Side-chain changes in a minibinder against BioD

The target is the ATP-dependent dethiobiotin synthetase BioD from Myxococcota, or possibly one domain of it: MTRRVACVGTDTGVGKTEVVCRLLRQARARGVSMLPFKPVQSGDDDPGASDAERLCAAAGRSREDAEWIAPLRYAAPLAPGIADDPTPFLRPAVLTDGLAAPLARACAAQRELLARHDPAWLLVELAGGLWVPMPGGSWQPSWITALADDVIVIARAGLGTINHCLLTIDALRALGLEPRGVILCECVAPDPSNEHNAAVIAAARAIPVVGTLHHRRDDDDLLTPLLRALA

The starting binder is a helical miniprotein of 77 residues: SQAEDQRDLREFVEEQGGRLERKARRYPPGSDRAQALRRAARDLRSAFRRLDRDYNDPAPQREYSRAFLEAMRELAR

Folding the sequences together gives this model.
Amino acid sequence: MTRRVACVGTDTGVGKTEVVCRLLRQARARGVSMLPFKPVQSGDDDPGASDAERLCAAAGRSREDAEWIAPLRYAAPLAPGIADDPTPFLRPAVLTDGLAAPLARACAAQRELLARHDPAWLLVELAGGLWVPMPGGSWQPSWITALADDVIVIARAGLGTINHCLLTIDALRALGLEPRGVILCECVAPDPSNEHNAAVIAAARAIPVVGTLHHRRDDDDLLTPLLRALA
Amino acid sequence: SQAEDQRDLREFVEEQGGRLERKARRYPPGSDRAQALRRAARDLRSAFRRLDRDYNDPAPQREYSRAFLEAMRELAR
Repeated sequence: MTRRVACVGTDTGVGKTEVVCRLLRQARARGVSMLPFKPVQSGDDDPGASDAERLCAAAGRSREDAEWIAPLRYAAPLAPGIADDPTPFLRPAVLTDGLAAPLARACAAQRELLARHDPAWLLVELAGGLWVPMPGGSWQPSWITALADDVIVIARAGLGTINHCLLTIDALRALGLEPRGVILCECVAPDPSNEHNAAVIAAARAIPVVGTLHHRRDDDDLLTPLLRALA
Repeated sequence: SQAEDQRDLREFVEEQGGRLERKARRYPPGSDRAQALRRAARDLRSAFRRLDRDYNDPAPQREYSRAFLEAMRELAR
């Protein structure tokens, strides 16, 4: 039975795709069965270098798998639910046709991906942070519940990350979506303020910070501590 | 298309209804928790059957949306 792990960011641009790609490459190099799933993608990616295509490449998967790995794509550089139809979010008392239909389509694509490959692990890369408007008028927590079994948090290593991690962890816990660990990502060169962030987050919320993806370093082992935290 | 959406929703409801029922079996029969999970599964399926018959009617759509949100809440808790 595939273990599905939601990779939830504390914000957009925190390094989710970089971390997931590293995990996929490490899994492939070590013979660990692991595939990506990016249920919804929107915005500024070049079609030839989109997050979905980066994920497929890291997993060693062909473009033929891309339609199940990344089933819903929206061209507009907006939150996916806004790109689809902003009305349910502007008028919450009005529920529209297809409220769950885009999520149901993402679930169908995930079922097909799992049926074709039967991986041991599926990394579900979510959009932006936690509270993202999603296609069909629902919010991203419902998508996490439908598409994943476990949750991890991915955050930048510096620039206010203690605050962002604690807020995200608290929100996930309030929803019943207990995060199993945190991975930090150095999206830019580190500075001394990064030194204590992992320890402070771990102490403040009794959660493991399982690893850091260091800036321009290719030897960080994220996979071993992640799988240990998920055991 | 509408037909594709209805097929996807039907499969989704079957999958999530099954998850709710399996989760309910992890609790004592008759417990409040098991009853809430089974109720969420029944409500989701019932609301979908009404939506499936009258897909473009706002009342079945609202009923389904309510049942969907409750199902996701119960799966997460």

The site on the target includes a helix bearing Ala101, Leu103, Ala104, Arg105, Cys107 and Arg111, the loop from Leu95 to Leu99 before it, and a neighboring patch of Ser142, Thr145, Ala146, Leu175 and Leu177. The binder meets it with its first and third helices. All structures and outcomes here are computed by a model, and none is measured. Each trial starts from the running best and is compared with it.

Trial 1 puts proline in place of Asp32, a residue in the binder's second helix with no lasting contact with the target. Predicted affinity is essentially unchanged. The proline also lies away from the interface, which probably explains the indifference, and it is not kept.

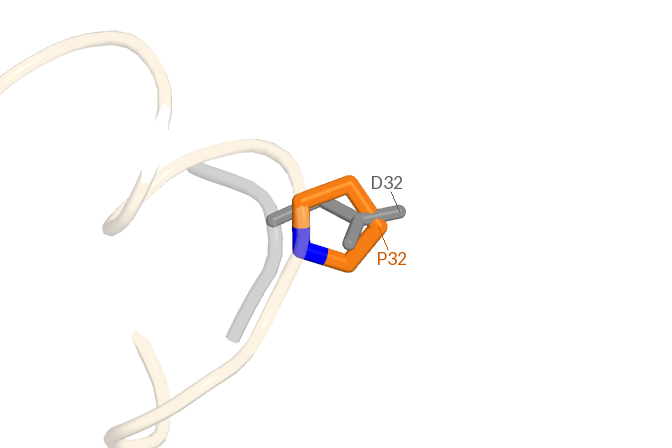
Proline in place of Asp32, with no target residue near enough to draw; close-ups show the old side chain gray, the new one orange and target residues blue. Dashes in these pictures mark polar contacts in a single prediction; the discussion ignores those that don't recur across predictions.

Trial 2 puts valine in place of Phe68, whose ring reaches from the third helix to the target's Ala100, Leu103 and Ser142. The modelled interface improves, and this becomes the running best. Valine makes no consistent contact itself, but the binder's Met72 gains target Ala146, while its Leu9 loses target Ala101. Removing the bulky ring may let the helices settle differently against the site.

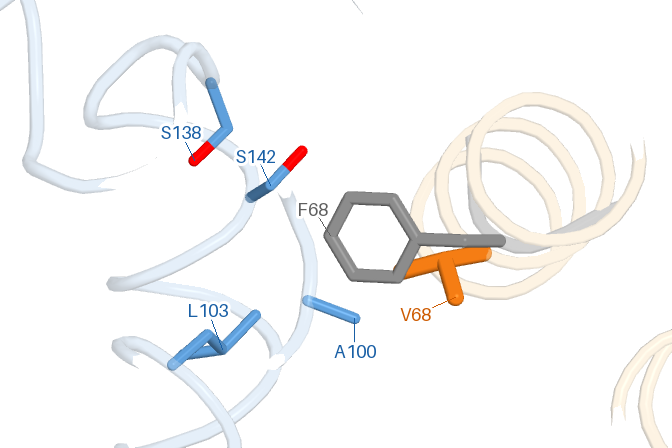
Valine in place of Phe68, with target Ala100, Leu103, Ser138 and Ser142.

Trial 3 combines aspartate in place of Glu11, glutamate in place of Gln16 and valine in place of Leu69. Glu11 forms a salt bridge with target Arg111, while Gln16 and Leu69 graze target Ala146 and Ser142, respectively. The set is expected to reduce affinity sharply and is discarded. The light contacts persist, but the shorter aspartate hardly reaches Arg111. The lost bridge or the new charge at position 16 could be responsible, though the trial isolates neither.

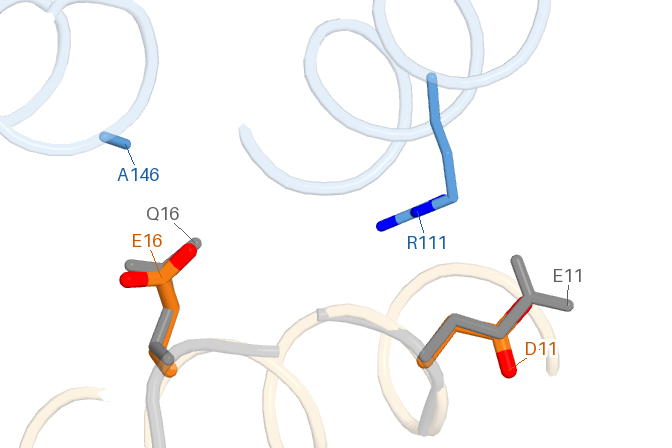
Aspartate in place of Glu11 and glutamate in place of Gln16, with target Arg111 and Ala146.

Trial 4 brings isoleucine in place of Leu9, tryptophan in place of Tyr55 and tryptophan in place of Ser65. Leu9 rests on target Ala100 and Ala104, and Tyr55, in a loop, brushes target Ala101. Ser65 lies against target Leu99 and hydrogen-bonds to the backbone of target Thr96. Together the changes are expected to enhance affinity, and all are carried forward. Ile9 now sits on Ala101, Trp55 makes no stable contact, and Trp65 keeps Leu99 without the hydrogen bond. A better nonpolar fit is plausible, but no single change can take the credit.

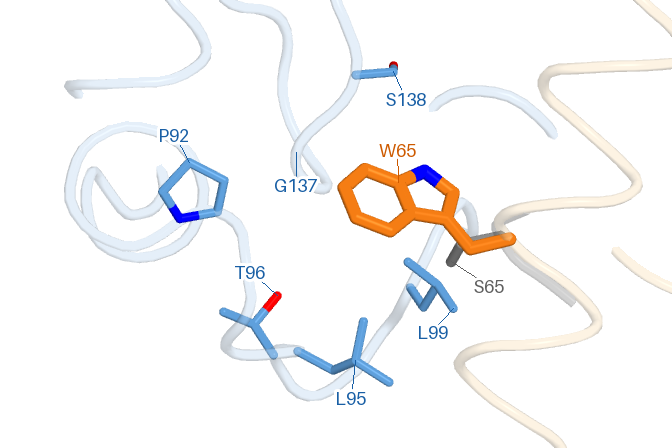
Tryptophan in place of Ser65, with target residues including Leu95, Thr96 and Leu99.

Trial 5 places isoleucine in place of Glu4 and tyrosine in place of Gln16, both in the first helix. Glu4 has no regular partner, and Gln16 only skims target Ala146. The modelled interface deteriorates severely, and the pair is dropped. The binder can no longer be placed with confidence, so there are no contacts to explain why. Crowding by the tyrosine ring is one guess.

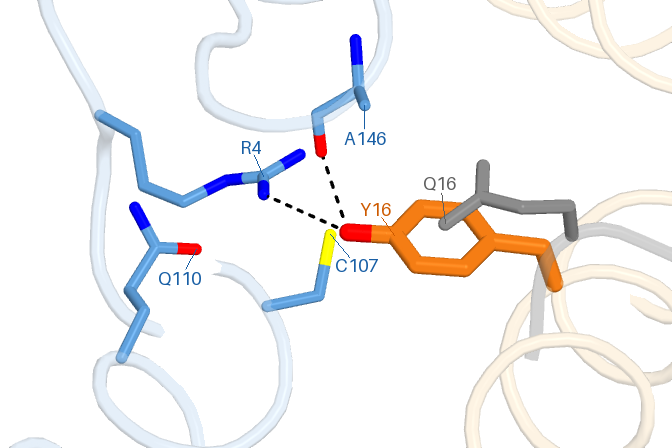
Tyrosine in place of Gln16, with target Arg4, Cys107, Gln110 and Ala146.

Trial 6 has aspartate in place of Glu4, which is off the interface, and arginine in place of Trp65, which leans on target Leu99. The modelled interface improves, and both changes join the running best. Asp4 stays clear of the target, while Arg65 lightly touches target Thr96, Asp97, Gly98 and Gly137. A flexible polar side chain may suit these loops, with their nearby negative charge, better than a large ring, although Asp4 could also contribute.

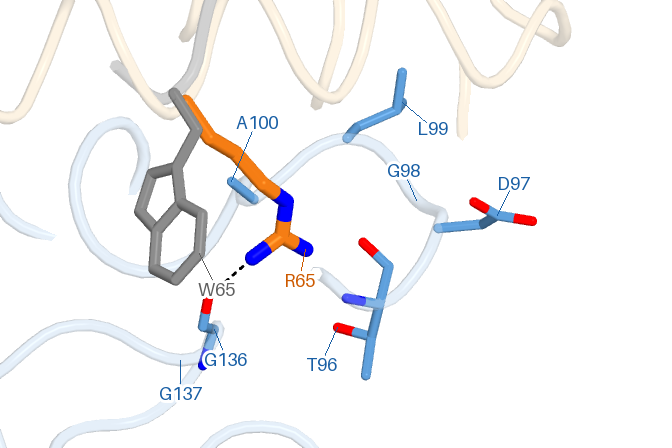
Arginine in place of Trp65, with target residues including Thr96, Asp97, Gly98, Leu99 and Gly137.

Trial 7 introduces arginine in place of Glu14, tyrosine in place of Trp55 and glutamine in place of Glu74. None of the old residues holds a contact with the target. Expected affinity stays about level, so the running best stands. Tyr55 brushes target Ala101, and the other two remain unengaged. Elsewhere, the binder's Ile9 gains target Ala100 and Ala104, its Pro58 gains target Leu95, and its Asp8 loses target Arg105. The result suggests that Trp55 is not essential to the gain in trial 4.

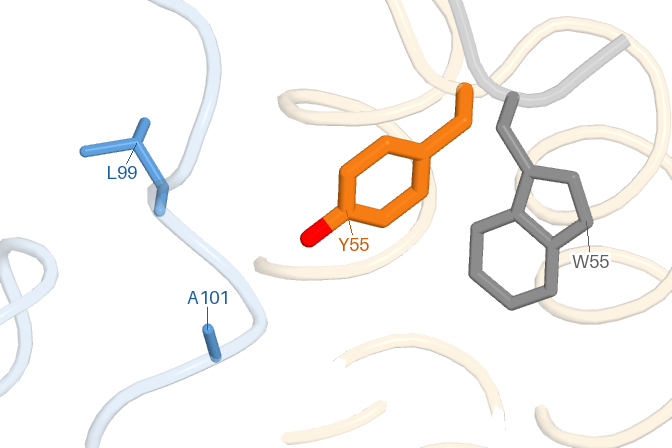
Tyrosine in place of Trp55, with target Leu99 and Ala101.

Trial 8 puts tyrosine in place of Met72, which nestles among target Ser142, Thr145 and Ala146. This one change is expected to reduce affinity greatly and is not kept. The model finds no reliable arrangement of the complex. Methionine can bend to follow a surface, and a broad, rigid ring probably cannot fit the same space.

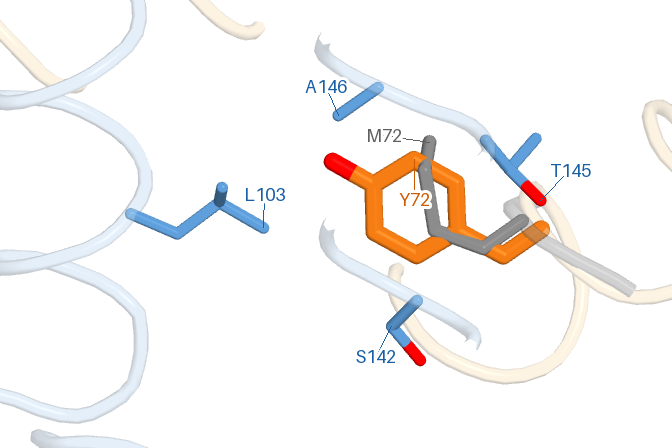
Tyrosine in place of Met72, with target Leu103, Ser142, Thr145 and Ala146.

Trial 9 combines glutamate in place of Gln16, glutamate in place of Arg62 and arginine in place of Ala76. Gln16 grazes target Ala146, Arg62 lies on target Leu95, and Ala76 meets target Leu177. The modelled interface deteriorates markedly, and the set is rejected. Both glutamates keep the old contacts. Arg76 spreads over target Thr145, Leu175 and Leu177 and hydrogen-bonds to the Leu175 backbone. The binder's Leu75 gains Thr145, but its Glu15 loses a salt bridge with target Arg111. That loss, the added acids or the bulk at position 76 may outweigh the new contacts.

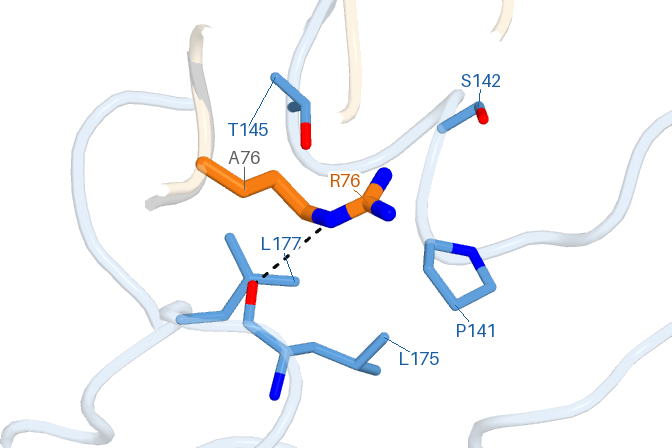
Arginine in place of Ala76, with target residues including Thr145, Leu175 and Leu177.

Trial 10 brings arginine in place of Glu11, tyrosine in place of Leu69 and tyrosine in place of Leu75. Glu11 pairs with target Arg111, and the leucines just reach target Ser142 and Thr145, respectively. The combination is expected to reduce affinity and is set aside. Tyr69 remains marginal and Tyr75 settles on Thr145, while Arg11 lies against the target's Arg111. Trading attraction for repulsion is a likely cost, though the tyrosines may share the blame.

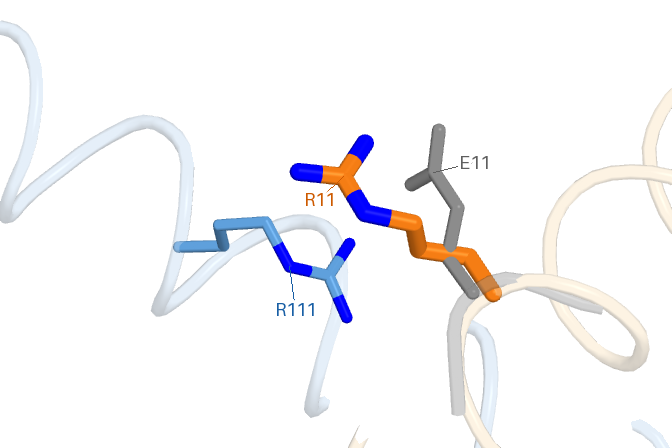
Arginine in place of Glu11, with target Arg111.

Trial 11 puts asparagine in place of Arg65, which skims target Thr96, Asp97, Gly98 and Gly137. The modelled interface is about as good as before, and arginine stays. Asn65 rests on target Ala100 and hydrogen-bonds to its backbone. The binder's Asp8 also gains target Ala108, and its Leu51 and Tyr64 gain target Leu99. Quite different polar side chains seem to serve comparably here.

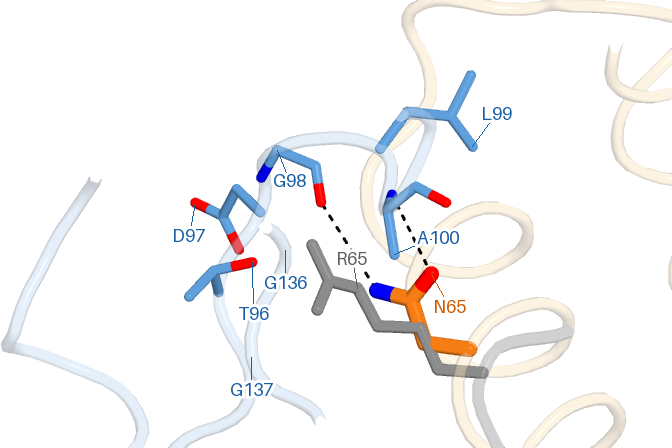
Asparagine in place of Arg65, with target Thr96 through Ala100, Gly136 and Gly137.

Trial 12 has asparagine in place of Glu11 and aspartate in place of Glu15. Both glutamates form salt bridges with target Arg111. Predicted affinity holds roughly steady, and the changes are not adopted. Asn11 scarcely touches the arginine, but Asp15 preserves its bridge. One bridge may therefore be enough, which cautions against blaming trial 3 on position 11 alone.

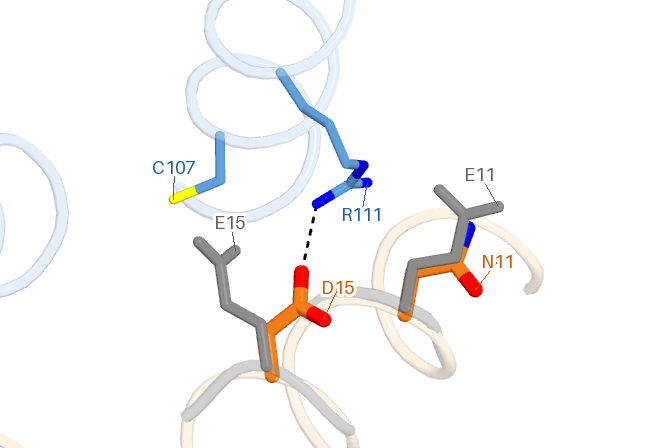
Asparagine in place of Glu11 and aspartate in place of Glu15, with target Cys107 and Arg111.

Trial 13 pairs valine in place of Ile9 with aspartate in place of Arg19. Ile9 sits on target Ala101, and Arg19 hydrogen-bonds to the backbone of target Thr145 while lying near the like charge of target Arg4. The modelled interface deteriorates drastically, and neither change is kept. No trustworthy placement of the binder emerges. Although aspartate might seem a better neighbor for Arg4, it lacks arginine's reach and hydrogen-bond donors, and valine offers less nonpolar surface. Either could matter.

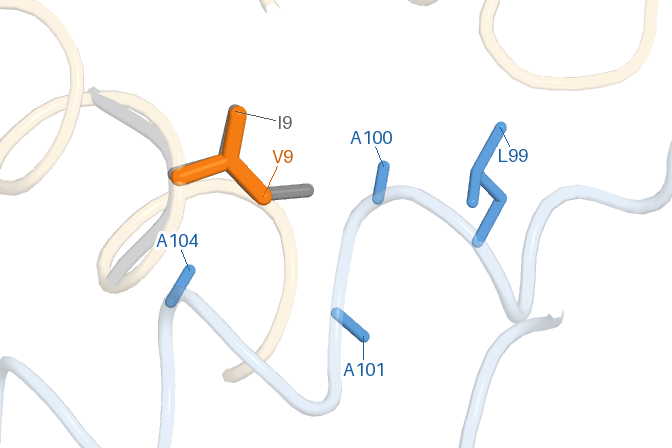
Valine in place of Ile9, with target Leu99, Ala100, Ala101 and Ala104.

Trial 14 puts leucine in place of Arg65, with its glancing contacts around target Asp97 and Gly137. The change is expected to reduce affinity, so arginine remains. Leu65 lies against target Leu99, as tryptophan does in trial 4. Since uncharged asparagine matches arginine, the cost probably reflects lost polarity more than lost charge.

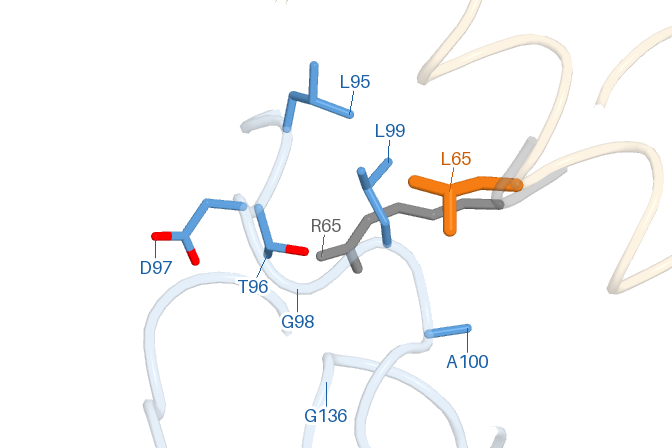
Leucine in place of Arg65, with target Leu95 through Ala100 and Gly136.

Trial 15 puts histidine in place of Ala76, which touches target Leu177 from the end of the third helix. The modelled interface deteriorates steeply, and alanine is retained. His76 contacts target Thr145, Leu175 and Leu177, hydrogen-bonding to Thr145 and the Leu175 backbone, and the binder's Leu51 gains target Leu99. These contacts do not explain the decline. Read alongside trial 9, it suggests that this position prefers a small residue.

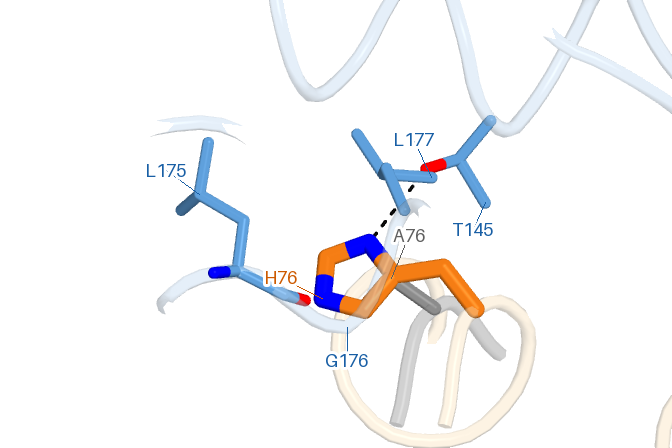
Histidine in place of Ala76, with target Thr145, Leu175, Gly176 and Leu177.

The overall best is the design from trial 6, which differs from the start by carrying Asp4, Ile9, Trp55, Arg65 and Val68. Its interface is modelled with confidence, and its predicted affinity is far above that of the starting binder.

Its sequence is: SQADDQRDIREFVEEQGGRLERKARRYPPGSDRAQALRRAARDLRSAFRRLDRDWNDPAPQREYRRAVLEAMRELAR

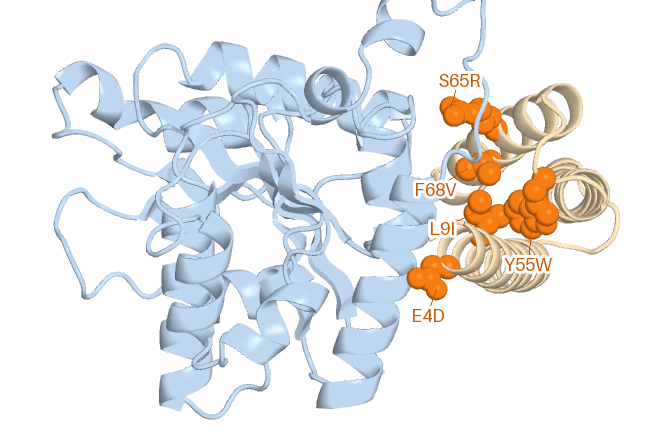
The whole final complex, with the target pale blue, the binder pale orange and side chains that differ from the start as orange spheres.

On the binder's first helix, the predictions favor nonpolar packing flanked by acids. Ile9 covers target Ala101, and Phe12 covers target Leu103, Ala104 and Cys107. Asp5 also meets Ala101, and Asp8 meets target Ala104 and Arg105, though these two and Phe12 are never varied. Glu11 and Glu15 pair with target Arg111, where keeping at least one bridge and avoiding a positive partner appears advisable. Gln16 and Arg19, the latter bonded to the backbone of target Thr145, seem worth preserving: every design that replaces either fares far worse in the model, although always alongside other changes.

On the third helix, the predictions favor flexible Met72 against target Ser142, Thr145 and Ala146, and small Ala76 against target Leu177, with Arg62 resting on target Leu95. They prefer valine to phenylalanine at position 68, and arginine or asparagine to leucine at position 65. They disfavor the aromatic rings tried at 68 and 72, and the larger side chains tried at 76, even when those add contacts and hydrogen bonds.